The target is a bacterial PadR N-terminal domain-containing transcription regulator.

Target sequence: MTQRHGFIGEFEQMVLLAVLQLGTAAYGPDISDELEQKANRRVSRGALYSSLDRLKHKGFLRWEIEGATSERGGHPKRRFEVTPAGLKALRAAHQALANLTAGLEEVLG

Starting antibody Fv, numbered sequentially along each chain: VH: EVQLVESGGGLVQPGGSLRLSCAASGFDLLDYYIHWVRQAPGKGLEWVAYILALINKTSYADSVKGRFTISADTSKNTAYLQMNSLRAEDTAVYYCARGSVSQFSGFDYWGQGTLVTVSS VL: DIQMTQSPSSLSASVGDRVTITCRASQSIGNALAWYQQKPGKAPKLLIYSASKLQSGVPSRFSGSRSGTDFTLTISSLQPEDFATYYCQQAHSRPGRLTFGQGTKVEIK

Structure prediction before any mutation:
């Protein structure tokens, strides 16, 4: 349990945060939009889904497939959720950043 | 032993204000959605609001939006519902409840409720 | 908003009966549905989450199922402690608001 690096990177943190912001409406296109709107991070579709899959393999995300609802080309969608392990990892990263930024309000604004 | 304890209910006149508290124990409030759900006498359940304190994400039912504010003090492990511009239809037992960050898990623990009566 | 139409509003049954309660969502919510039991003067108690998963400590006579937007709570053999009011609740977060069904009161015949 004592991994020092690569446990949850900056972009992975942003993806997890975007999923939390979206709640039960966390689909791939919505996650992409959230990252762009809130974090000014444009990300290719391939890079996003690669990161989502990696986060799932780490146990920080899970997803369910929701079936298509339209005969005219609706497609199944993956709906993503942060797991308890993912939340714990986010809290650890948040606390570490808070500890390192304490007293730097003048510099960081 | 997870517990949620509501307090702050009482009798208030229309247009008045009241603040409800939801004290959590046995878990870190930061890790969960905290919901307020109300039930008017003899009526069904009505969801009121939630907060996810970790990211300060909030949501409100249309019936209370603009009048009620949900907040949390993680140092006290307590959530609050500030209720302003109260109306007779706000008369209810107010429950707080906990939800996992997975929205599929329902509300697994509830407090016993606090009664708010809005009457002239 | 997603509306949950619950039926019947009440029913009378005897100990040992099979009881079925239904909820219909006004749009697709996937499996984002929970069932609660409430006895007079008490807080609701979670029975079923994710449409069909039994909450820890809940007797196996309770089960939930889904067909499209129709959800069913079944009590296979009603017990004296099961006389209560039952609510369904959707937890699909678009637009981030939750709703309950109107409730079903199960009364002793």

All structures and binding outcomes here are computational predictions, and none comes from an experiment.

The first mutant combines heavy-chain L54->W with light-chain A91->T, and it ranks far lower than the starting design. In that parent, heavy-chain L54 rests against L87 and R91 on a target helix, while the backbone of light-chain A91 hydrogen-bonds to target T24. The mutant cannot be placed reliably on the target, so its contacts are unknown. Either larger side chain might crowd the interface, and neither is kept.

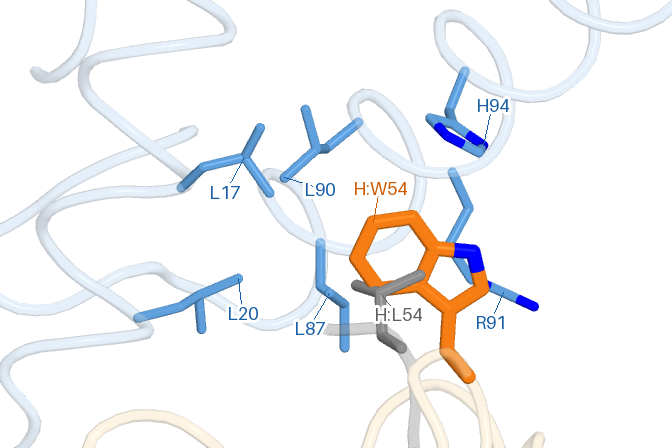
Heavy-chain L54->W beside target L87, L90, R91 and H94, with the old side chain in gray, the new one in orange and target residues in blue. Throughout, dashed lines are the polar contacts of just the one model drawn; only those that persist from model to model count as bonds in the text.

Heavy-chain D31->M/K57->R with light-chain S93->V scores below the parent. All three original residues make polar contacts: heavy-chain D31 forms a salt bridge with target R91, heavy-chain K57 hydrogen-bonds to the target backbone at L20 and Q21, and light-chain S93 does so at L22 and T24. Methionine has no charge and valine no hydroxyl, which may explain the decline, though the modelled complex is too uncertain to tell.

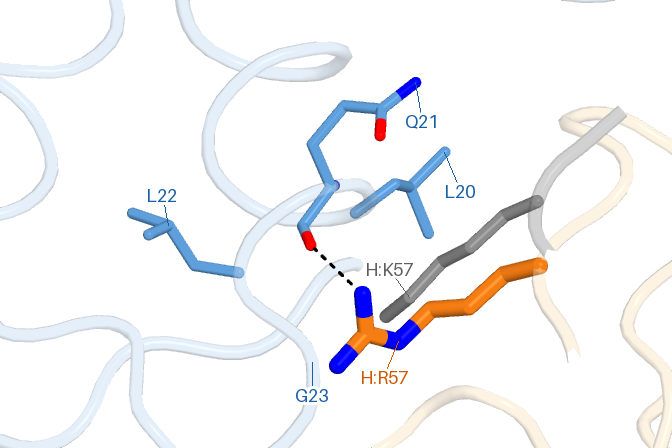
Heavy-chain K57->R next to target L20, Q21, L22 and G23.

Heavy-chain L54->F, on its own, is predicted to improve binding greatly. Where the leucine in CDR-H2 reaches target L87 and R91, phenylalanine also reaches L90 and H94. Its flat ring probably covers this face of the helix more fully, outweighing the contacts lost between heavy-chain D31 and target L87 and between heavy-chain Q103 and target T24. This mutant becomes the parent.

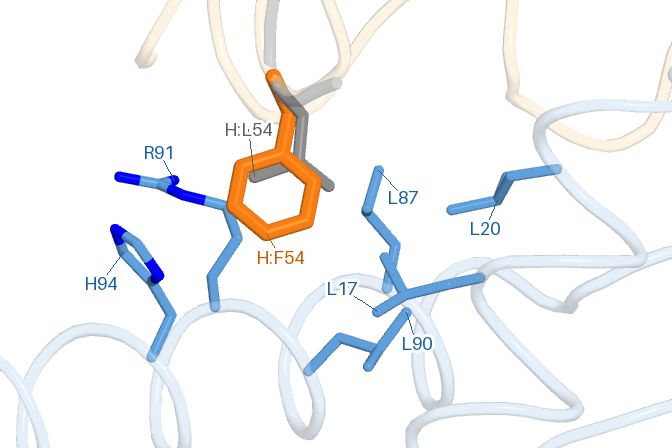
Heavy-chain L54->F among target L17, L20, L87, L90, R91 and H94.

With heavy-chain F54->Y/S102->R/F104->V, the modelled interaction gets weaker. The tyrosine retains much of the helix packing and hydrogen-bonds to target H94. The arginine replaces serine's hydrogen bond to target E81 with a salt bridge, but brings its positive charge close to target R62. The valine only grazes target R79, which the phenylalanine lay against. Repulsion and lost packing are both plausible costs, and the tyrosine's own effect cannot be separated out.

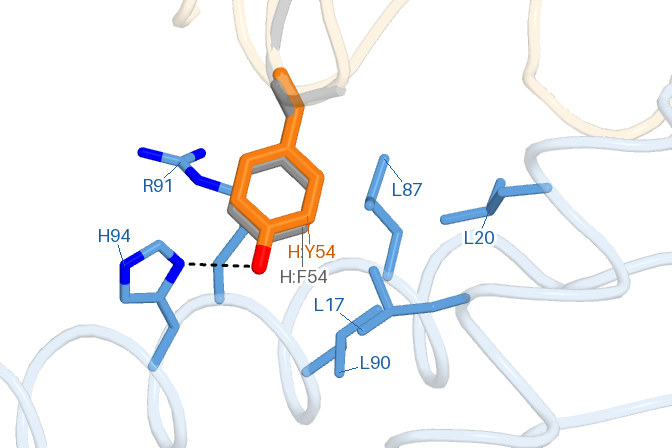
Heavy-chain F54->Y with target L87, L90, R91 and H94.

Light-chain H92->K ranks about level with the parent. Histidine hydrogen-bonds to target E66, whereas lysine merely brushes target T24 and Y27. Meanwhile, heavy-chain Q103 regains its contact with target T24. These small changes may cancel out, and the mutation is not adopted.

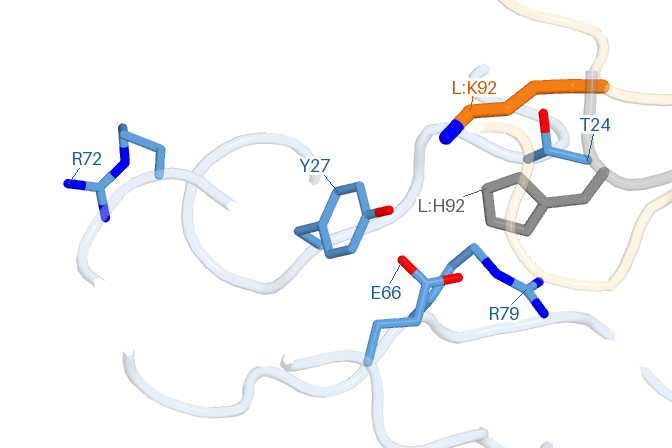
Light-chain H92->K near target T24, Y27 and E66.

Light-chain G30->S/H92->K/G96->D outperforms the parent in silico. Neither glycine has a lasting contact, but the new serine sits against target E66 and the aspartate hydrogen-bonds to the backbone and side chain of target T24. In this company, the lysine forms a salt bridge with target E66 and a hydrogen bond with Y27. Since lysine alone makes little difference, the gain seems to need at least one of the glycine replacements, perhaps partly to position it. All three mutations are carried forward.

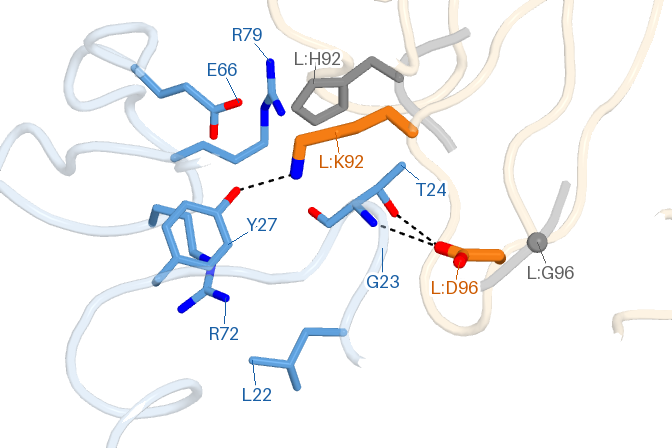
Light-chain H92->K/G96->D with target G23, T24, Y27 and E66.

Light-chain D96->Y is predicted to impair binding. The hydrogen bonds from aspartate to target T24 disappear, and tyrosine finds no stable partner in exchange. A short polar side chain appears to suit this target loop better than a large ring, so the aspartate stays.

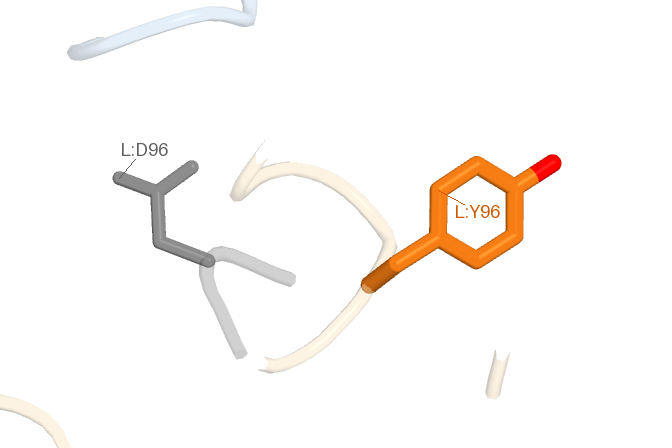
Light-chain D96->Y, with the old binder overlaid on the new pose and no target residue near enough to draw.

The reversion heavy-chain F54->L scores far below the parent. Leucine still meets target L87 and R91 but no longer reaches L90 or H94. Nearby, heavy-chain D31 trades a salt bridge to target K88 for contact with L87, and heavy-chain K57 gains a hydrogen bond to the backbone of target L20. Neither makes up the difference. The swap has now been isolated in both directions, which makes a strong case that the ring's wider coverage matters.

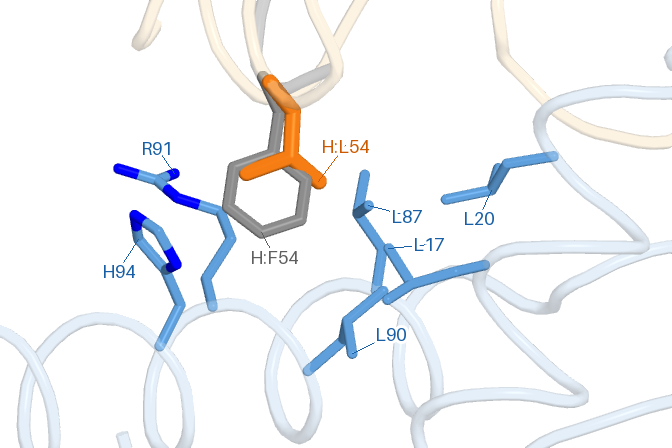
Heavy-chain F54->L facing target L87, L90, R91 and H94.

Heavy-chain D31->W/S100->D/S102->A makes the modelled interaction much weaker. Tryptophan spreads over target L87, R91 and H94 but gives up the aspartate's salt bridges to K88 and R91. The alanine meets target P84 and L87, while the new aspartate hardly engages. The binder also shifts: heavy-chain D28 and L30 lose their hold on target R91, and heavy-chain F54 exchanges target L87 for L17. The added nonpolar contact seems a poor substitute for the charge pairing around target R91, although no single mutation can be blamed.

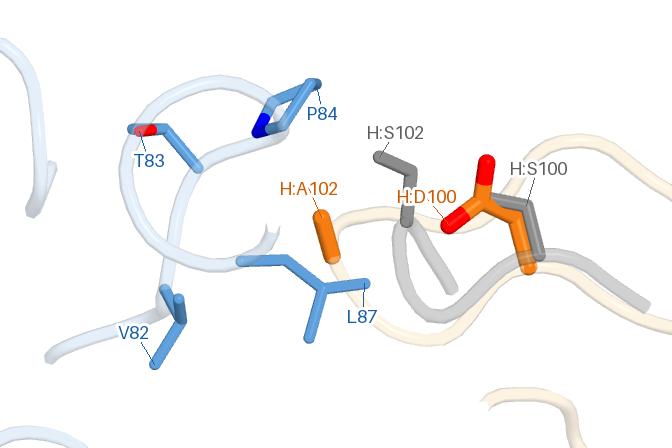
Heavy-chain S100->D/S102->A near target V82, T83, P84 and L87, with the old binder overlaid on the new pose.

Heavy-chain I55->V/S102->N underperforms by a wide margin in silico. The isoleucine nestles against target L20 and Q21, and valine, one carbon smaller, scarcely reaches them. Asparagine, like the serine it replaces, only skims target R62, E81 and V82. Heavy-chain D31 also loses its salt bridge with target K88. Looser packing is a reasonable suspect, but these modest contact changes do not fully explain so large a drop.

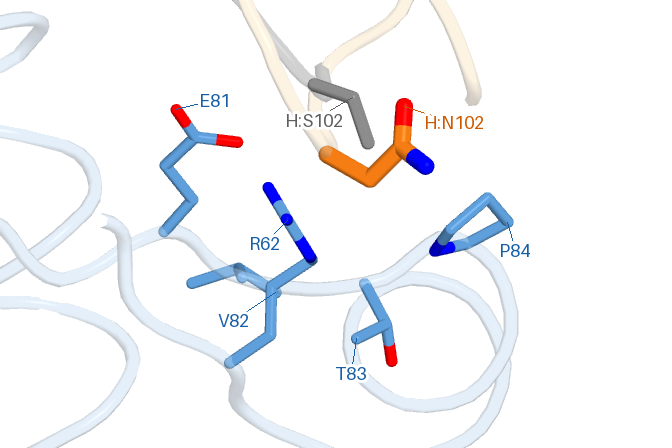
Heavy-chain S102->N beside target R62, E81, V82 and P84.

Heavy-chain L52->F/V101->I ranks higher than the parent. The leucine makes only glancing contact with target L20, whereas phenylalanine settles against both L20 and L87. In CDR-H3, valine touches target P84 and L87, and isoleucine touches V82 and L87. Heavy-chain Q103 also gains packing with target R79 and a hydrogen bond to the backbone of F80, and heavy-chain D31 returns to target L87. The larger side chains probably fill the space around this hydrophobic patch better, and the pair is carried forward together.

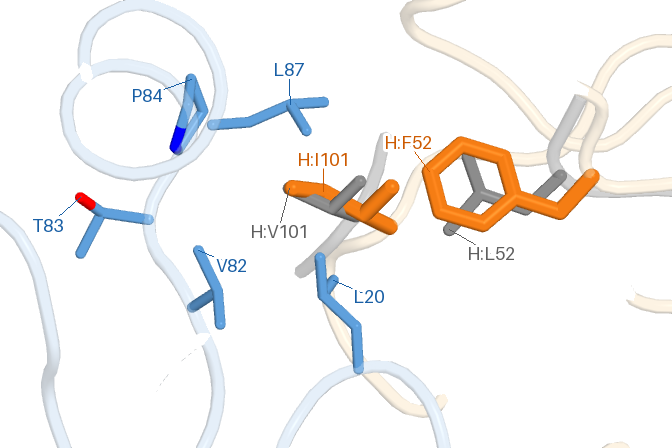
Heavy-chain L52->F/V101->I around target L20, V82, P84 and L87.

Heavy-chain F52->L/F104->K with light-chain A91->S is predicted to impair binding severely. Going back to leucine gives up the ring's packing against target L20 and L87. The lysine forms a salt bridge with target E64, but it replaces a ring resting on target T24 and R79 with a positive charge close to that arginine. Heavy-chain Q103 also loses hydrogen bonds to target G23 and R79. The light-chain serine is as peripheral as the alanine, so the heavy-chain mutations look the likelier causes.

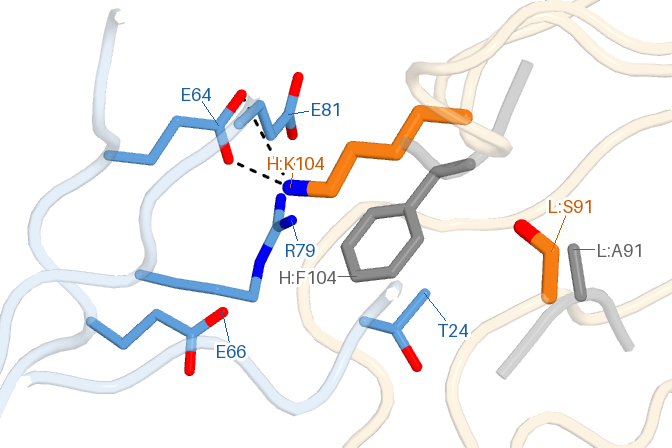
Heavy-chain F104->K and light-chain A91->S with target T24, E64, E66 and R79.

Heavy-chain F52->L/Q103->P with light-chain A32->E ranks lower than the parent. Leucine again falls short of the hydrophobic patch. The glutamine hydrogen-bonds to target G23, R79 and F80, and through its own backbone to E81. Proline, with neither a polar side chain nor a backbone NH, keeps none of these bonds. The glutamate pairs with target R79 but also lies near the negatively charged E66, so its salt bridge may bring little net benefit.

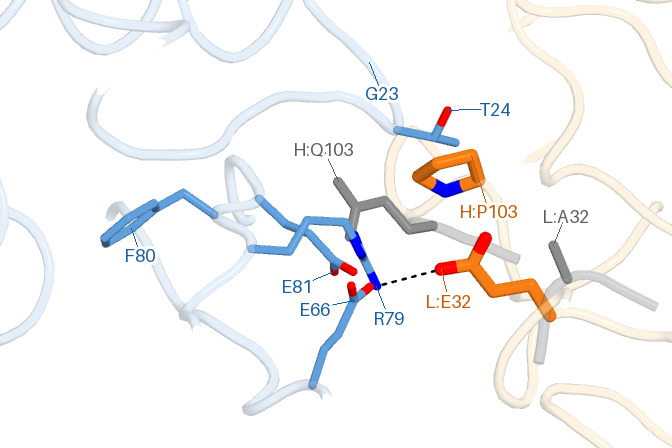
Heavy-chain Q103->P and light-chain A32->E among target G23, E66, R79, F80 and E81.

For heavy-chain Y33->Q/S102->P with light-chain S93->V, the modelled interaction gets far weaker. Glutamine loses the tyrosine's faint contact with target L20, and proline removes a hydrogen bond to target R62 and may constrain CDR-H3. Valine loses the light-chain serine's hydrogen bonds to target T24, while heavy-chain Q103 lets go of target G23 and T24. A loosened grip on that loop could explain the result. Both mutants containing light-chain S93->V underperform, but neither tests it alone.

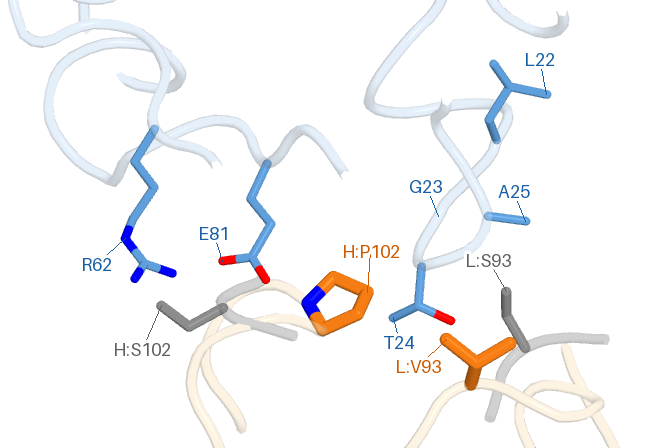
Light-chain S93->V and heavy-chain S102->P near target G23, T24, R62 and E81.

Light-chain A91->S/R94->K scores about the same as the parent. Alanine and serine both just brush target T24, and neither arginine nor lysine has a persistent partner. Heavy-chain Q103 loses contacts with target G23 and R79 at no evident cost, a reason for caution in blaming those same losses in other mutants. The parent is retained.

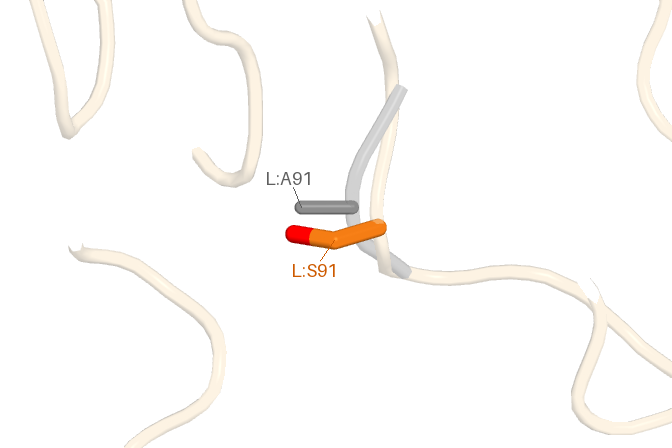
Light-chain A91->S, with no target residue close enough to show.

The best design overall carries heavy-chain L52->F/L54->F/V101->I and light-chain G30->S/H92->K/G96->D. It ranks far higher than the starting antibody, and its interface is predicted with confidence.

Final sequence: VH: EVQLVESGGGLVQPGGSLRLSCAASGFDLLDYYIHWVRQAPGKGLEWVAYIFAFINKTSYADSVKGRFTISADTSKNTAYLQMNSLRAEDTAVYYCARGSISQFSGFDYWGQGTLVTVSS VL: DIQMTQSPSSLSASVGDRVTITCRASQSISNALAWYQQKPGKAPKLLIYSASKLQSGVPSRFSGSRSGTDFTLTISSLQPEDFATYYCQQAKSRPDRLTFGQGTKVEIK

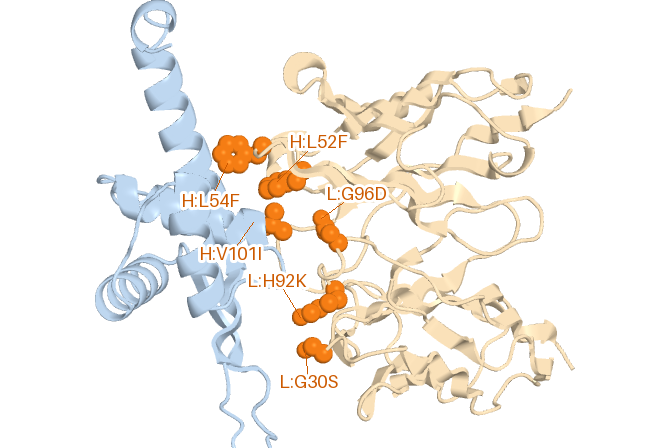
The whole final complex, with the target in pale blue, the binder in pale orange and side chains that differ from the start as orange spheres.

Against this target, the predictions favor close hydrophobic coverage of its L20, V82, L87 and L90, extending to H94. The clearest preference is for phenylalanine over leucine at heavy-chain position 54. Tryptophan and tyrosine appear there only in combinations that rank lower, so there is no evidence that a bigger ring helps. Heavy-chain F52 and I101 are favored as a pair, with heavy-chain I55 covering target L20 and Q21.

Around that core, the favored designs keep complementary polar groups. Acidic heavy-chain D28 and D31 pair with target R91, small heavy-chain S102 sits by target R62, and heavy-chain Q103 hydrogen-bonds along the target strand from R79 to E81, beside the ring of heavy-chain F104. Light-chain S93 holds target T24, and light-chain S30 meets target E66. Light-chain K92 and D96 belong to a favorable combination, though neither is among the final model's main contacts.

The predictions argue against shrinking the core side chains and against tyrosine at light-chain position 96. Less firmly, because the evidence comes from combined mutations, they also disfavor removing the acidic partners of target R91, placing positive charges beside target R62 or R79, and putting proline at heavy-chain position 102 or 103.